# Fitting a nanobody to a CSN8/PSMD8/EIF3K domain protein

How do you cover a greasy patch that has both kinds of charge around it? This largely helical site on a CSN8/PSMD8/EIF3K domain-containing protein from Lasiosphaeria ovina mixes valines, leucines and tyrosines with acidic and basic side chains. A binder has to bury the nonpolar surface without stranding the charges.

Target sequence, possibly one domain of the protein: MSLNAGRCSFEIKVVTLLGPSNLRCWEASLYCSLEAMRLEEYIEDMVGEPADDHAKEQWRSDRAFVKAVIYQSLSQPVQEKLAAYGWNPRTEKDPYVLFVLIKRVAPLITQQAAWSSIA

Starting nanobody: QVQLVESGGGLVQAGGSLRLSCAASGRLSSPELVGWFRQAPGKERDIVAAIFWPSDKTYYADSVKGRFTISRDNAKNTVYLQMNSLKPEDTAVYYCNAYSNRRAGGGDYDSWGQGTQVTVSS

Predicted starting complex, target first:
């Protein structure tokens, strides 16, 4: 039996990304949430602007929505790391770019890099 | 996996310039992010600059904007960091990194160089 968010009166929510400790869980939660809305392609690759004028507005709306879902699922330390990386929501519109940047920075929030430097 | 070799570090006076190079041995297999990190003693490894490879868009830490420039030379399979107006707080080991997430079709990897020391004296 498939669940529909409207039918079951609950929302599928992405777990909050804390850092490397829950990165796999966060990614799976994000993928499943987006797949339920048929938007998972936006974290699989860049989705270019469609040629069809009717599709352009949907594409703009979908991109903005996926970016918001991703960003709102981040803990403050992850959001701060993205800002320190130079990510800017006003200039970076592509949700796939955001997704890749998170995958890059989330593992670096822990003391793992300090251990590598000591050894 | 790609082997990365940094070069160009050294001792320089404040206000001076250095150019770091990161040469990849073999081909970069569809990287998504390639860039530079640095680690000062007692601090976490931090971003300096990166290129998002598919679009050539660049990202800079606020502390280096306007002073540092990242660039790439695909023919030489090399990424550069031009560091101008250097300050003592730029003193760190600088690491090159090449990163790909599996969904980009090139297989995922997270490759780090050995690092090159940059020391800025006042």
């Amino acid at each position: 039996m498939s669940l529909n968010a409207g039918r079951c009166s609950f929302e599928i929510k992405v777990v909050t990304l804390l850092g490397p400790s829950n990165l796999r869980c966060w990614e799976a939660s994000l993928y499943c949430s987006l797949e339920a809305m048929r938007l998972e392609e936006y974290i699989e690759d860049m989705v270019g602007e469609p040629a069809d004028d009717h599709a352009k507005e949907q594409w703009r709306s979908d991109r903005a929505f996926v970016k918001a879902v991703i960003y709102q699922s981040l803990s403050q330390p992850v959001q701060e790391k993205l800002a320190a990386y130079g990510w800017n929501p006003r200039t970076e519109k592509d949700p796939y770019v955001l997704f890749v940047l998170i995958k890059r920075v989330a593992p670096l929030i822990t003391q793992q890099a300090a251990w590598s430097s000591i050894a | 996996q790609v082997q990365l070799v940094e070069s160009g570090g050294g001792l320089v006076q404040a206000g001076g310039s250095l150019r770091l190079s990161c040469a990849a041995s073999g081909r970069l297999s569809s990287p998504e992010l390639v860039g530079w990190f640095r680690q000062a003693p007692g601090k976490e490894r931090d971003i300096v600059a990166a290129i998002f490879w598919p679009s050539d868009k660049t990202y800079y830490a606020d502390s280096v904007k306007g002073r540092f420039t990242i660039s790439r030379d695909n023919a030489k399979n090399t990424v550069y960091l031009q560091m101008n107006s250097l300050k003592p707080e730029d003193t760190a080991v600088y690491y090159c990194n090449a990163y790909s997430n599996r969904r980009a079709g090139g297989g995922d990897y997270d490759s780090w160089g050995q690092g090159t020391q940059v020391t800025v004296s006042s």

All structures and outcomes here come from computer predictions, with nothing measured. Numbering runs sequentially along each chain, without an antibody scheme. Swaps are always in the nanobody, and the residues they contact belong to the target. Each variant is built on and compared with the working design, the best so far.

1. E32P/P54Y/D56G/N101R changes all three CDR loops. Glu32 hydrogen-bonds to target Tyr96 and lies against Val100, Pro54 and Asn101 only graze the target, and Asp56 has no steady partner. The modelled interaction gets weaker. The pose shifts and Pro32 loses those contacts, while Arg101 pairs with target Glu27 but sits near the like-charged Lys103. Either the lost contacts or the repulsion could contribute.

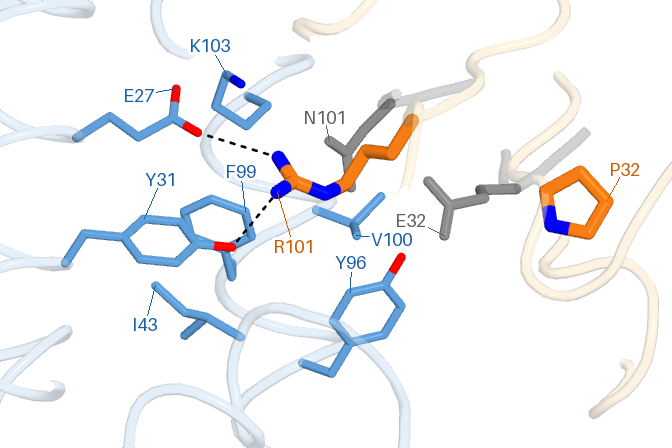
N101R and E32P near target Glu27, Tyr96, Val100 and Lys103, with old side chains gray, new ones orange and target residues blue. Throughout, dashed lines are the polar contacts of just the one model drawn; a bond that most other predictions lack is treated as absent in the text.

2. P54K replaces the CDR2 proline that brushes target Met46. This variant is predicted to bind better and becomes the working design. Lys54 forms a salt bridge with Asp45, probably because its long, positive side chain can reach a loop acid that proline cannot use.

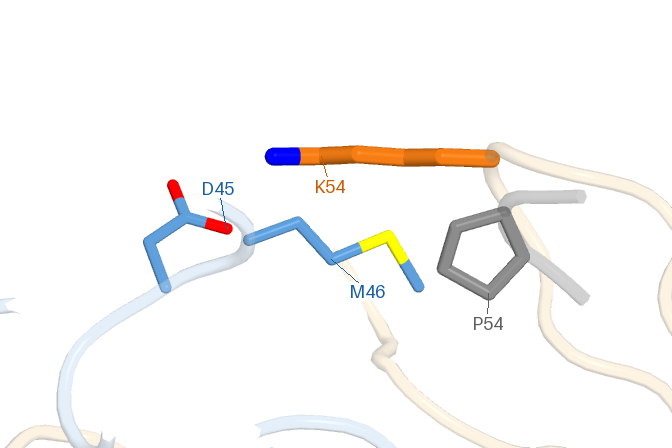
P54K beside target Asp45 and Met46.

3. E32R reverses the charge of the CDR1 residue bonded to target Tyr96. The modelled interaction is essentially unchanged, so Glu32 stays. Arginine keeps that hydrogen bond, adds one to the Ile43 backbone and touches Val100. Either charge seems acceptable here.

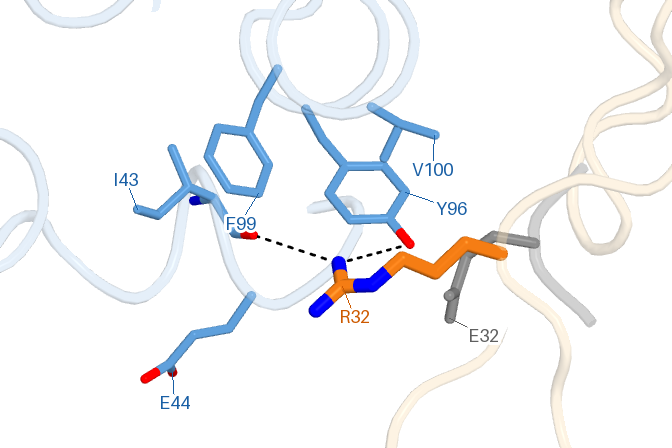
E32R with target Ile43, Tyr96 and Val100.

4. F52Y/Y59Q/Y99E/N101I alters CDR2 and CDR3. Phe52 covers target Val97, Val100 and Leu101. Tyr59 nestles against Tyr85, Gly86, Trp87, Val97 and Leu101 while hydrogen-bonding to Glu92. Binder Tyr99 contacts Val100, Lys103 and Arg104, and Asn101 bonds to the Ile43 backbone. The calculation strongly disfavors the combination. No reliable pose emerges, perhaps because so much aromatic packing is disturbed together.

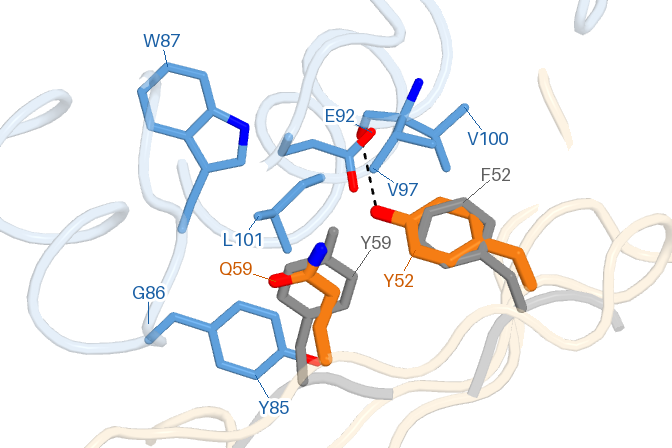
Y59Q and F52Y by target Tyr85, Trp87, Glu92, Val97 and Leu101.

5. E32R/Y99F changes the glutamate at target Tyr96 and removes the hydroxyl that bonds to Lys103. The pair is predicted to bind far worse. Arg32 reaches Asp45 and Phe99 retains the ring packing, but binder Asp108 loses its salt bridge to Lys103. Since E32R alone is neutral, the lost polar links to Lys103 are a plausible cause.

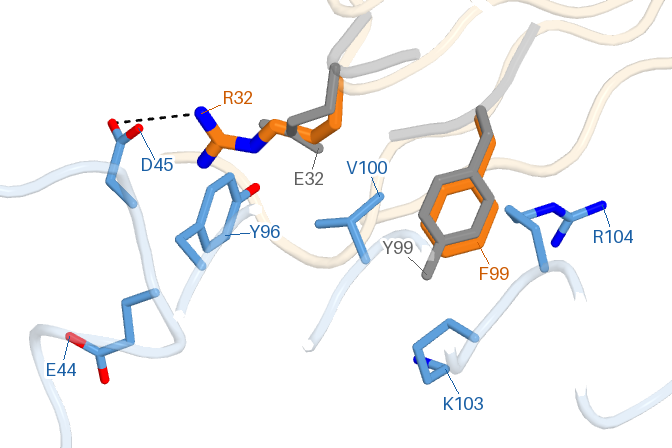
Y99F and E32R near target Asp45, Tyr96, Lys103 and Arg104.

6. P31I/E32R/L33I/Y99F adds two CDR1 swaps to that pair. Pro31 has no lasting contact, and Leu33 rests on target Val100 and Arg104. The modelled interaction gets stronger, and all four swaps enter the working design. Arg32 bonds to Tyr96 and the Glu44 backbone, Ile33 keeps leucine's partners, and Ile31 makes no steady contact. The two isoleucines, singly or together, reverse the previous result. They may reshape the loop, though their contacts offer no explanation.

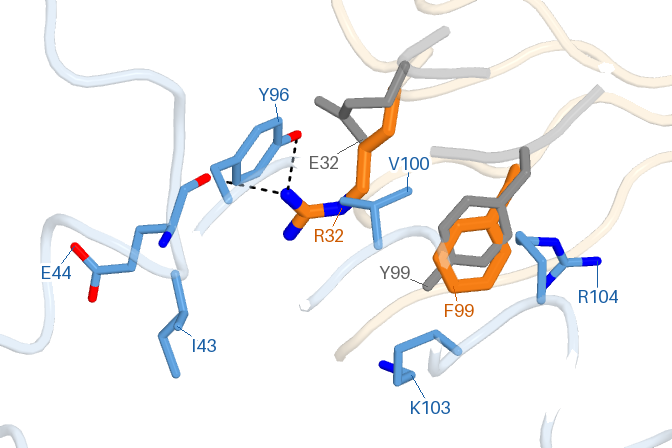
Y99F and E32R with target Glu44, Tyr96, Val100, Lys103 and Arg104.

7. D110N neutralizes the CDR3 aspartate paired with target Arg104. The swap is computed to be highly unfavorable. Asn110 finds no steady partner, and binder Arg32 lets go of Glu44 and Val100. Asparagine is almost the same size as aspartate, so the charge is probably what counts.

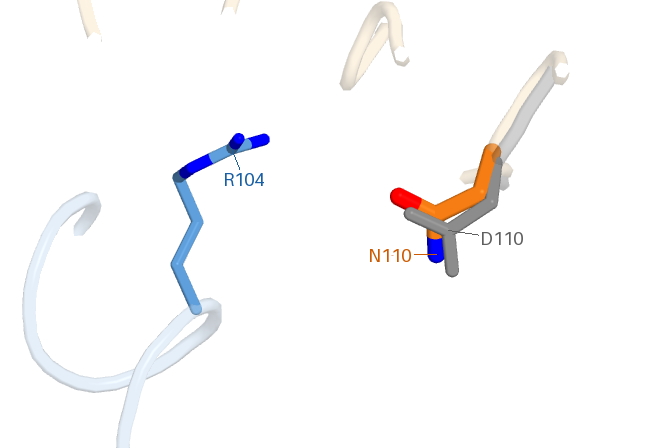
D110N beside target Arg104.

8. Y59V/N97W shrinks the tyrosine lying against target Tyr85 and Trp87 and enlarges the CDR3 asparagine that hydrogen-bonds to Arg104. Predicted binding is much worse, and the nanobody cannot be placed with confidence. Valine may leave a hollow, tryptophan may crowd Arg104, or both.

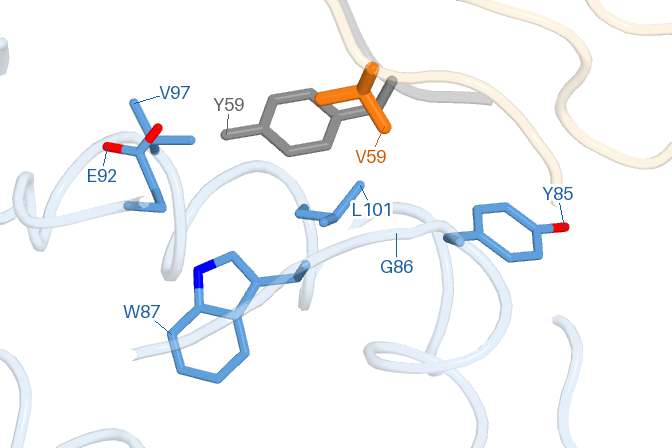
Y59V among target Tyr85, Gly86, Trp87, Glu92, Val97 and Leu101.

9. R32A/I33D/F99L/G107Y alters the arginine bonded to target Glu44 and Tyr96, two residues resting on Arg104, and a glycine with no regular partner. The calculation disfavors this variant. Asp33 gains a salt bridge to Arg104, and Tyr107 takes over the bonds to Glu44 and Tyr96 that Ala32 cannot make. However, binder Asp108 parts from Lys103, and Asp33 puts a charge against nonpolar Val100. Those costs may outweigh the gains.

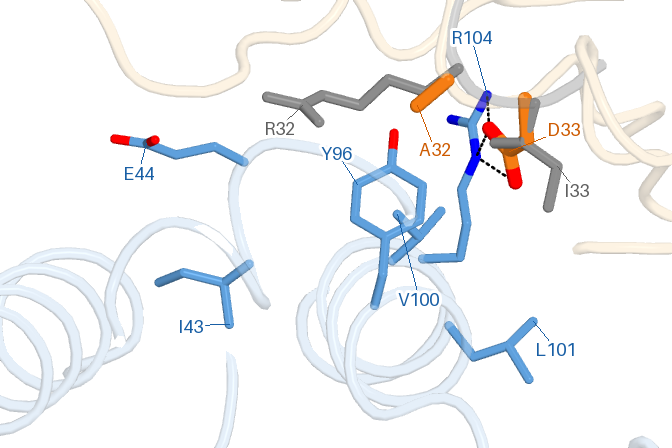
R32A and I33D near target Glu44, Tyr96, Val100 and Arg104.

10. I33T/K54I/Y59L/N97I changes the binder's contacts with target Val100, Asp45, the Tyr85 patch and Arg104, respectively. The modelled interaction gets far weaker, leaving no dependable pose. The last three swaps remove groups that made salt bridges or hydrogen bonds, which plain hydrocarbon presumably cannot replace.

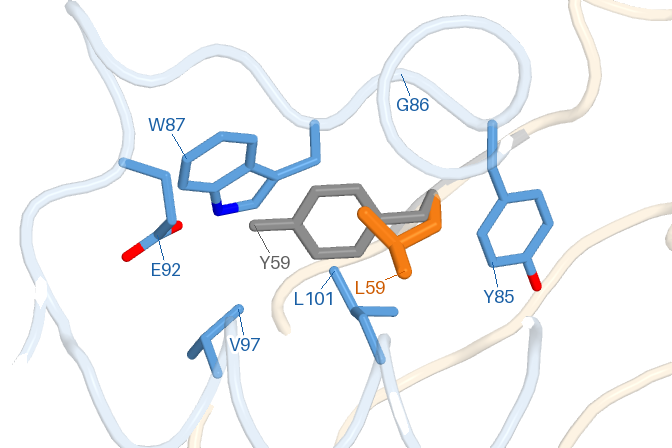
Y59L laid onto the earlier design's pose, near target Tyr85, Trp87 and Glu92.

11. K54N/D110L replaces the salt-bridge partners of target Asp45 and Arg104. Together they are computed to be very unfavorable. Neither new residue holds a contact, and binder Arg32 leaves Glu44, Tyr96 and Val100 for Asp45. This fits the earlier single swaps, which favored charge at both positions.

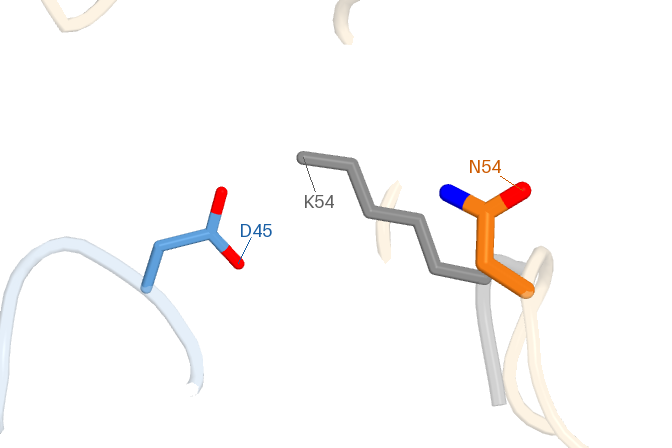
K54N beside target Asp45.

12. F52W/S55N/Y59L/F99R changes both CDR2 rings on target Val97 and Leu101, the serine touching Met46, and the phenylalanine against Lys103 and Arg104. The variant is predicted to bind far worse, and its placement is uncertain. Arg99 might repel its basic neighbors, but losing binder Tyr59 is also suspect, since every variant without it lacks a trustworthy pose.

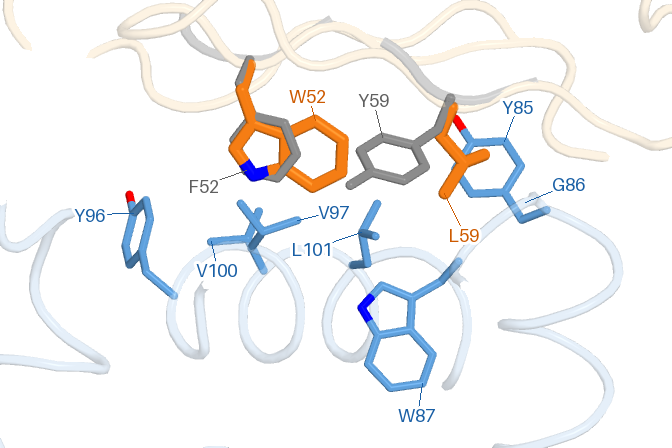
Y59L and F52W laid onto the earlier design's pose, near target Tyr85, Trp87, Val97, Val100 and Leu101.

13. F52L trades the ring spanning target Val97, Val100 and Leu101 for a smaller, branched side chain. The modelled interaction weakens sharply. Leu52 reaches only Val97, which suggests that this patch needs the ring's breadth as well as its hydrophobicity.

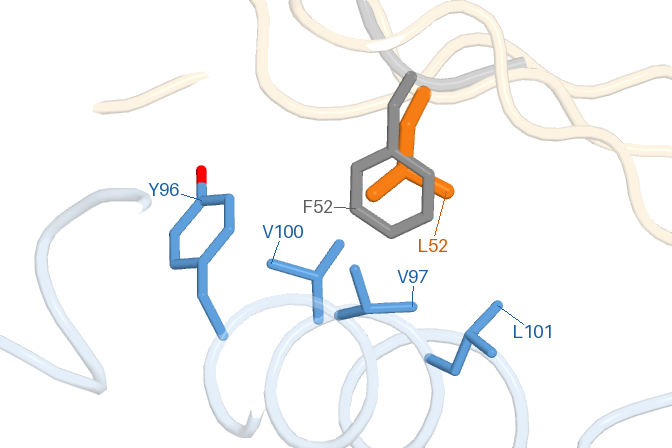
F52L facing target Val97, Val100 and Leu101.

14. R32L/D108K replaces the arginine bonded to target Glu44 and Tyr96, along with a CDR3 aspartate that pairs with Lys103 but lies near the acidic Glu27. The calculation heavily disfavors the pair. Leu32 only skims Tyr96, and Lys108 hardly meets Lys103. Removing the repulsion with Glu27 apparently does not repay the lost polar bonds.

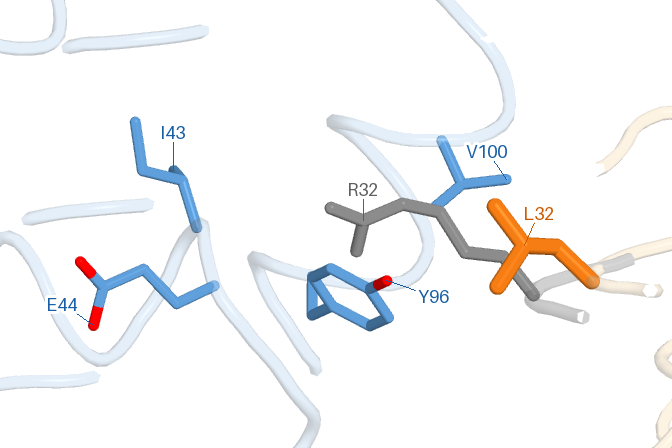
R32L near target Glu44, Tyr96 and Val100.

15. R32S/I33P/S55R/N97L alters the CDR1 pair over target Tyr96 and Val100, the serine at Met46, and the asparagine bonded to Arg104. Binding is predicted to be much worse, with no convincing pose. Proline could distort CDR1, and leucine cannot make asparagine's side-chain hydrogen bond, but the effects cannot be separated.

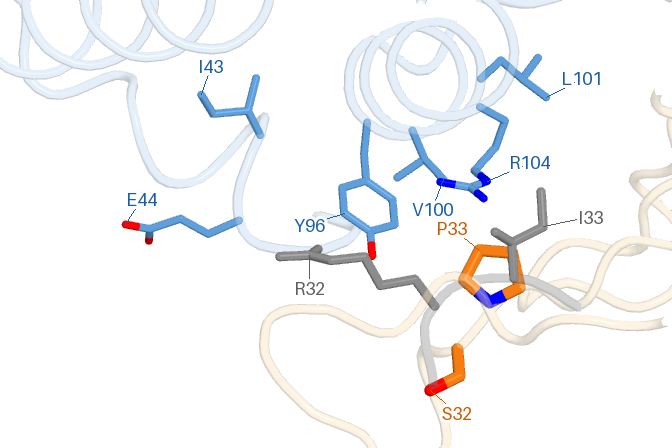
R32S and I33P laid onto the earlier design's pose, near target Glu44, Tyr96, Val100 and Arg104.

16. F99L/N101R changes the ring against target Lys103 and Arg104 and an asparagine that now has no steady contact. The pair is computed to be favorable and is carried forward. Leu99 touches the target only lightly, while Arg101 forms a salt bridge with Asp45 and hydrogen-bonds to Tyr96 and the Glu44 backbone. These links probably explain the gain, although neither swap is tested alone. In the first variant Arg101 sat by Lys103 instead, so its surroundings seem to matter.

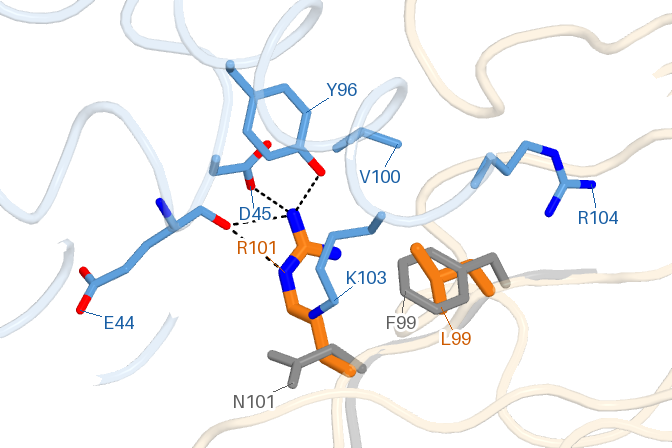
F99L and N101R with target Glu44, Asp45, Tyr96, Lys103 and Arg104.

That last variant is the best overall. It carries P31I/E32R/L33I/P54K/Y99L/N101R relative to the start, has a confidently modelled interface, and is predicted to bind far better than the starting nanobody.

Final nanobody: QVQLVESGGGLVQAGGSLRLSCAASGRLSSIRIVGWFRQAPGKERDIVAAIFWKSDKTYYADSVKGRFTISRDNAKNTVYLQMNSLKPEDTAVYYCNALSRRRAGGGDYDSWGQGTQVTVSS

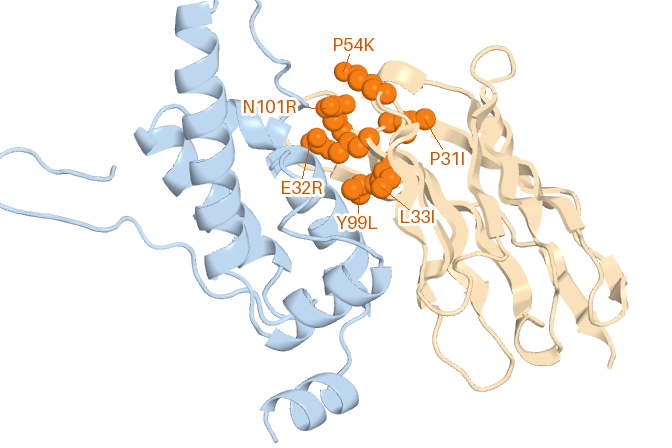
The final complex, with the target pale blue, the binder pale orange and side chains that differ from the start as orange spheres.

For the target's nonpolar center, the predictions favor two CDR2 rings: Phe52 across Val97, Val100 and Leu101, and Tyr59 against Tyr85 and Trp87 with a hydrogen bond to Glu92. The case for Phe52 is firmer, because Tyr59 is only ever changed alongside other residues. Binder Ile33, Phe37 and Ile47 extend the packing over target Arg104 and its neighbors.

Around that center, the predictions favor matched charges. The target's Glu44–Asp45 edge suits long basic side chains at binder position 54 and, in the final context, at 32 and 101. Target Arg104 calls for an acid at binder position 110 and probably a small polar residue at 97, while Lys103 appears to want the acid at 108. The swaps to avoid are those that shrink the CDR2 rings, remove these charges or turn hydrogen-bonding side chains into hydrocarbon.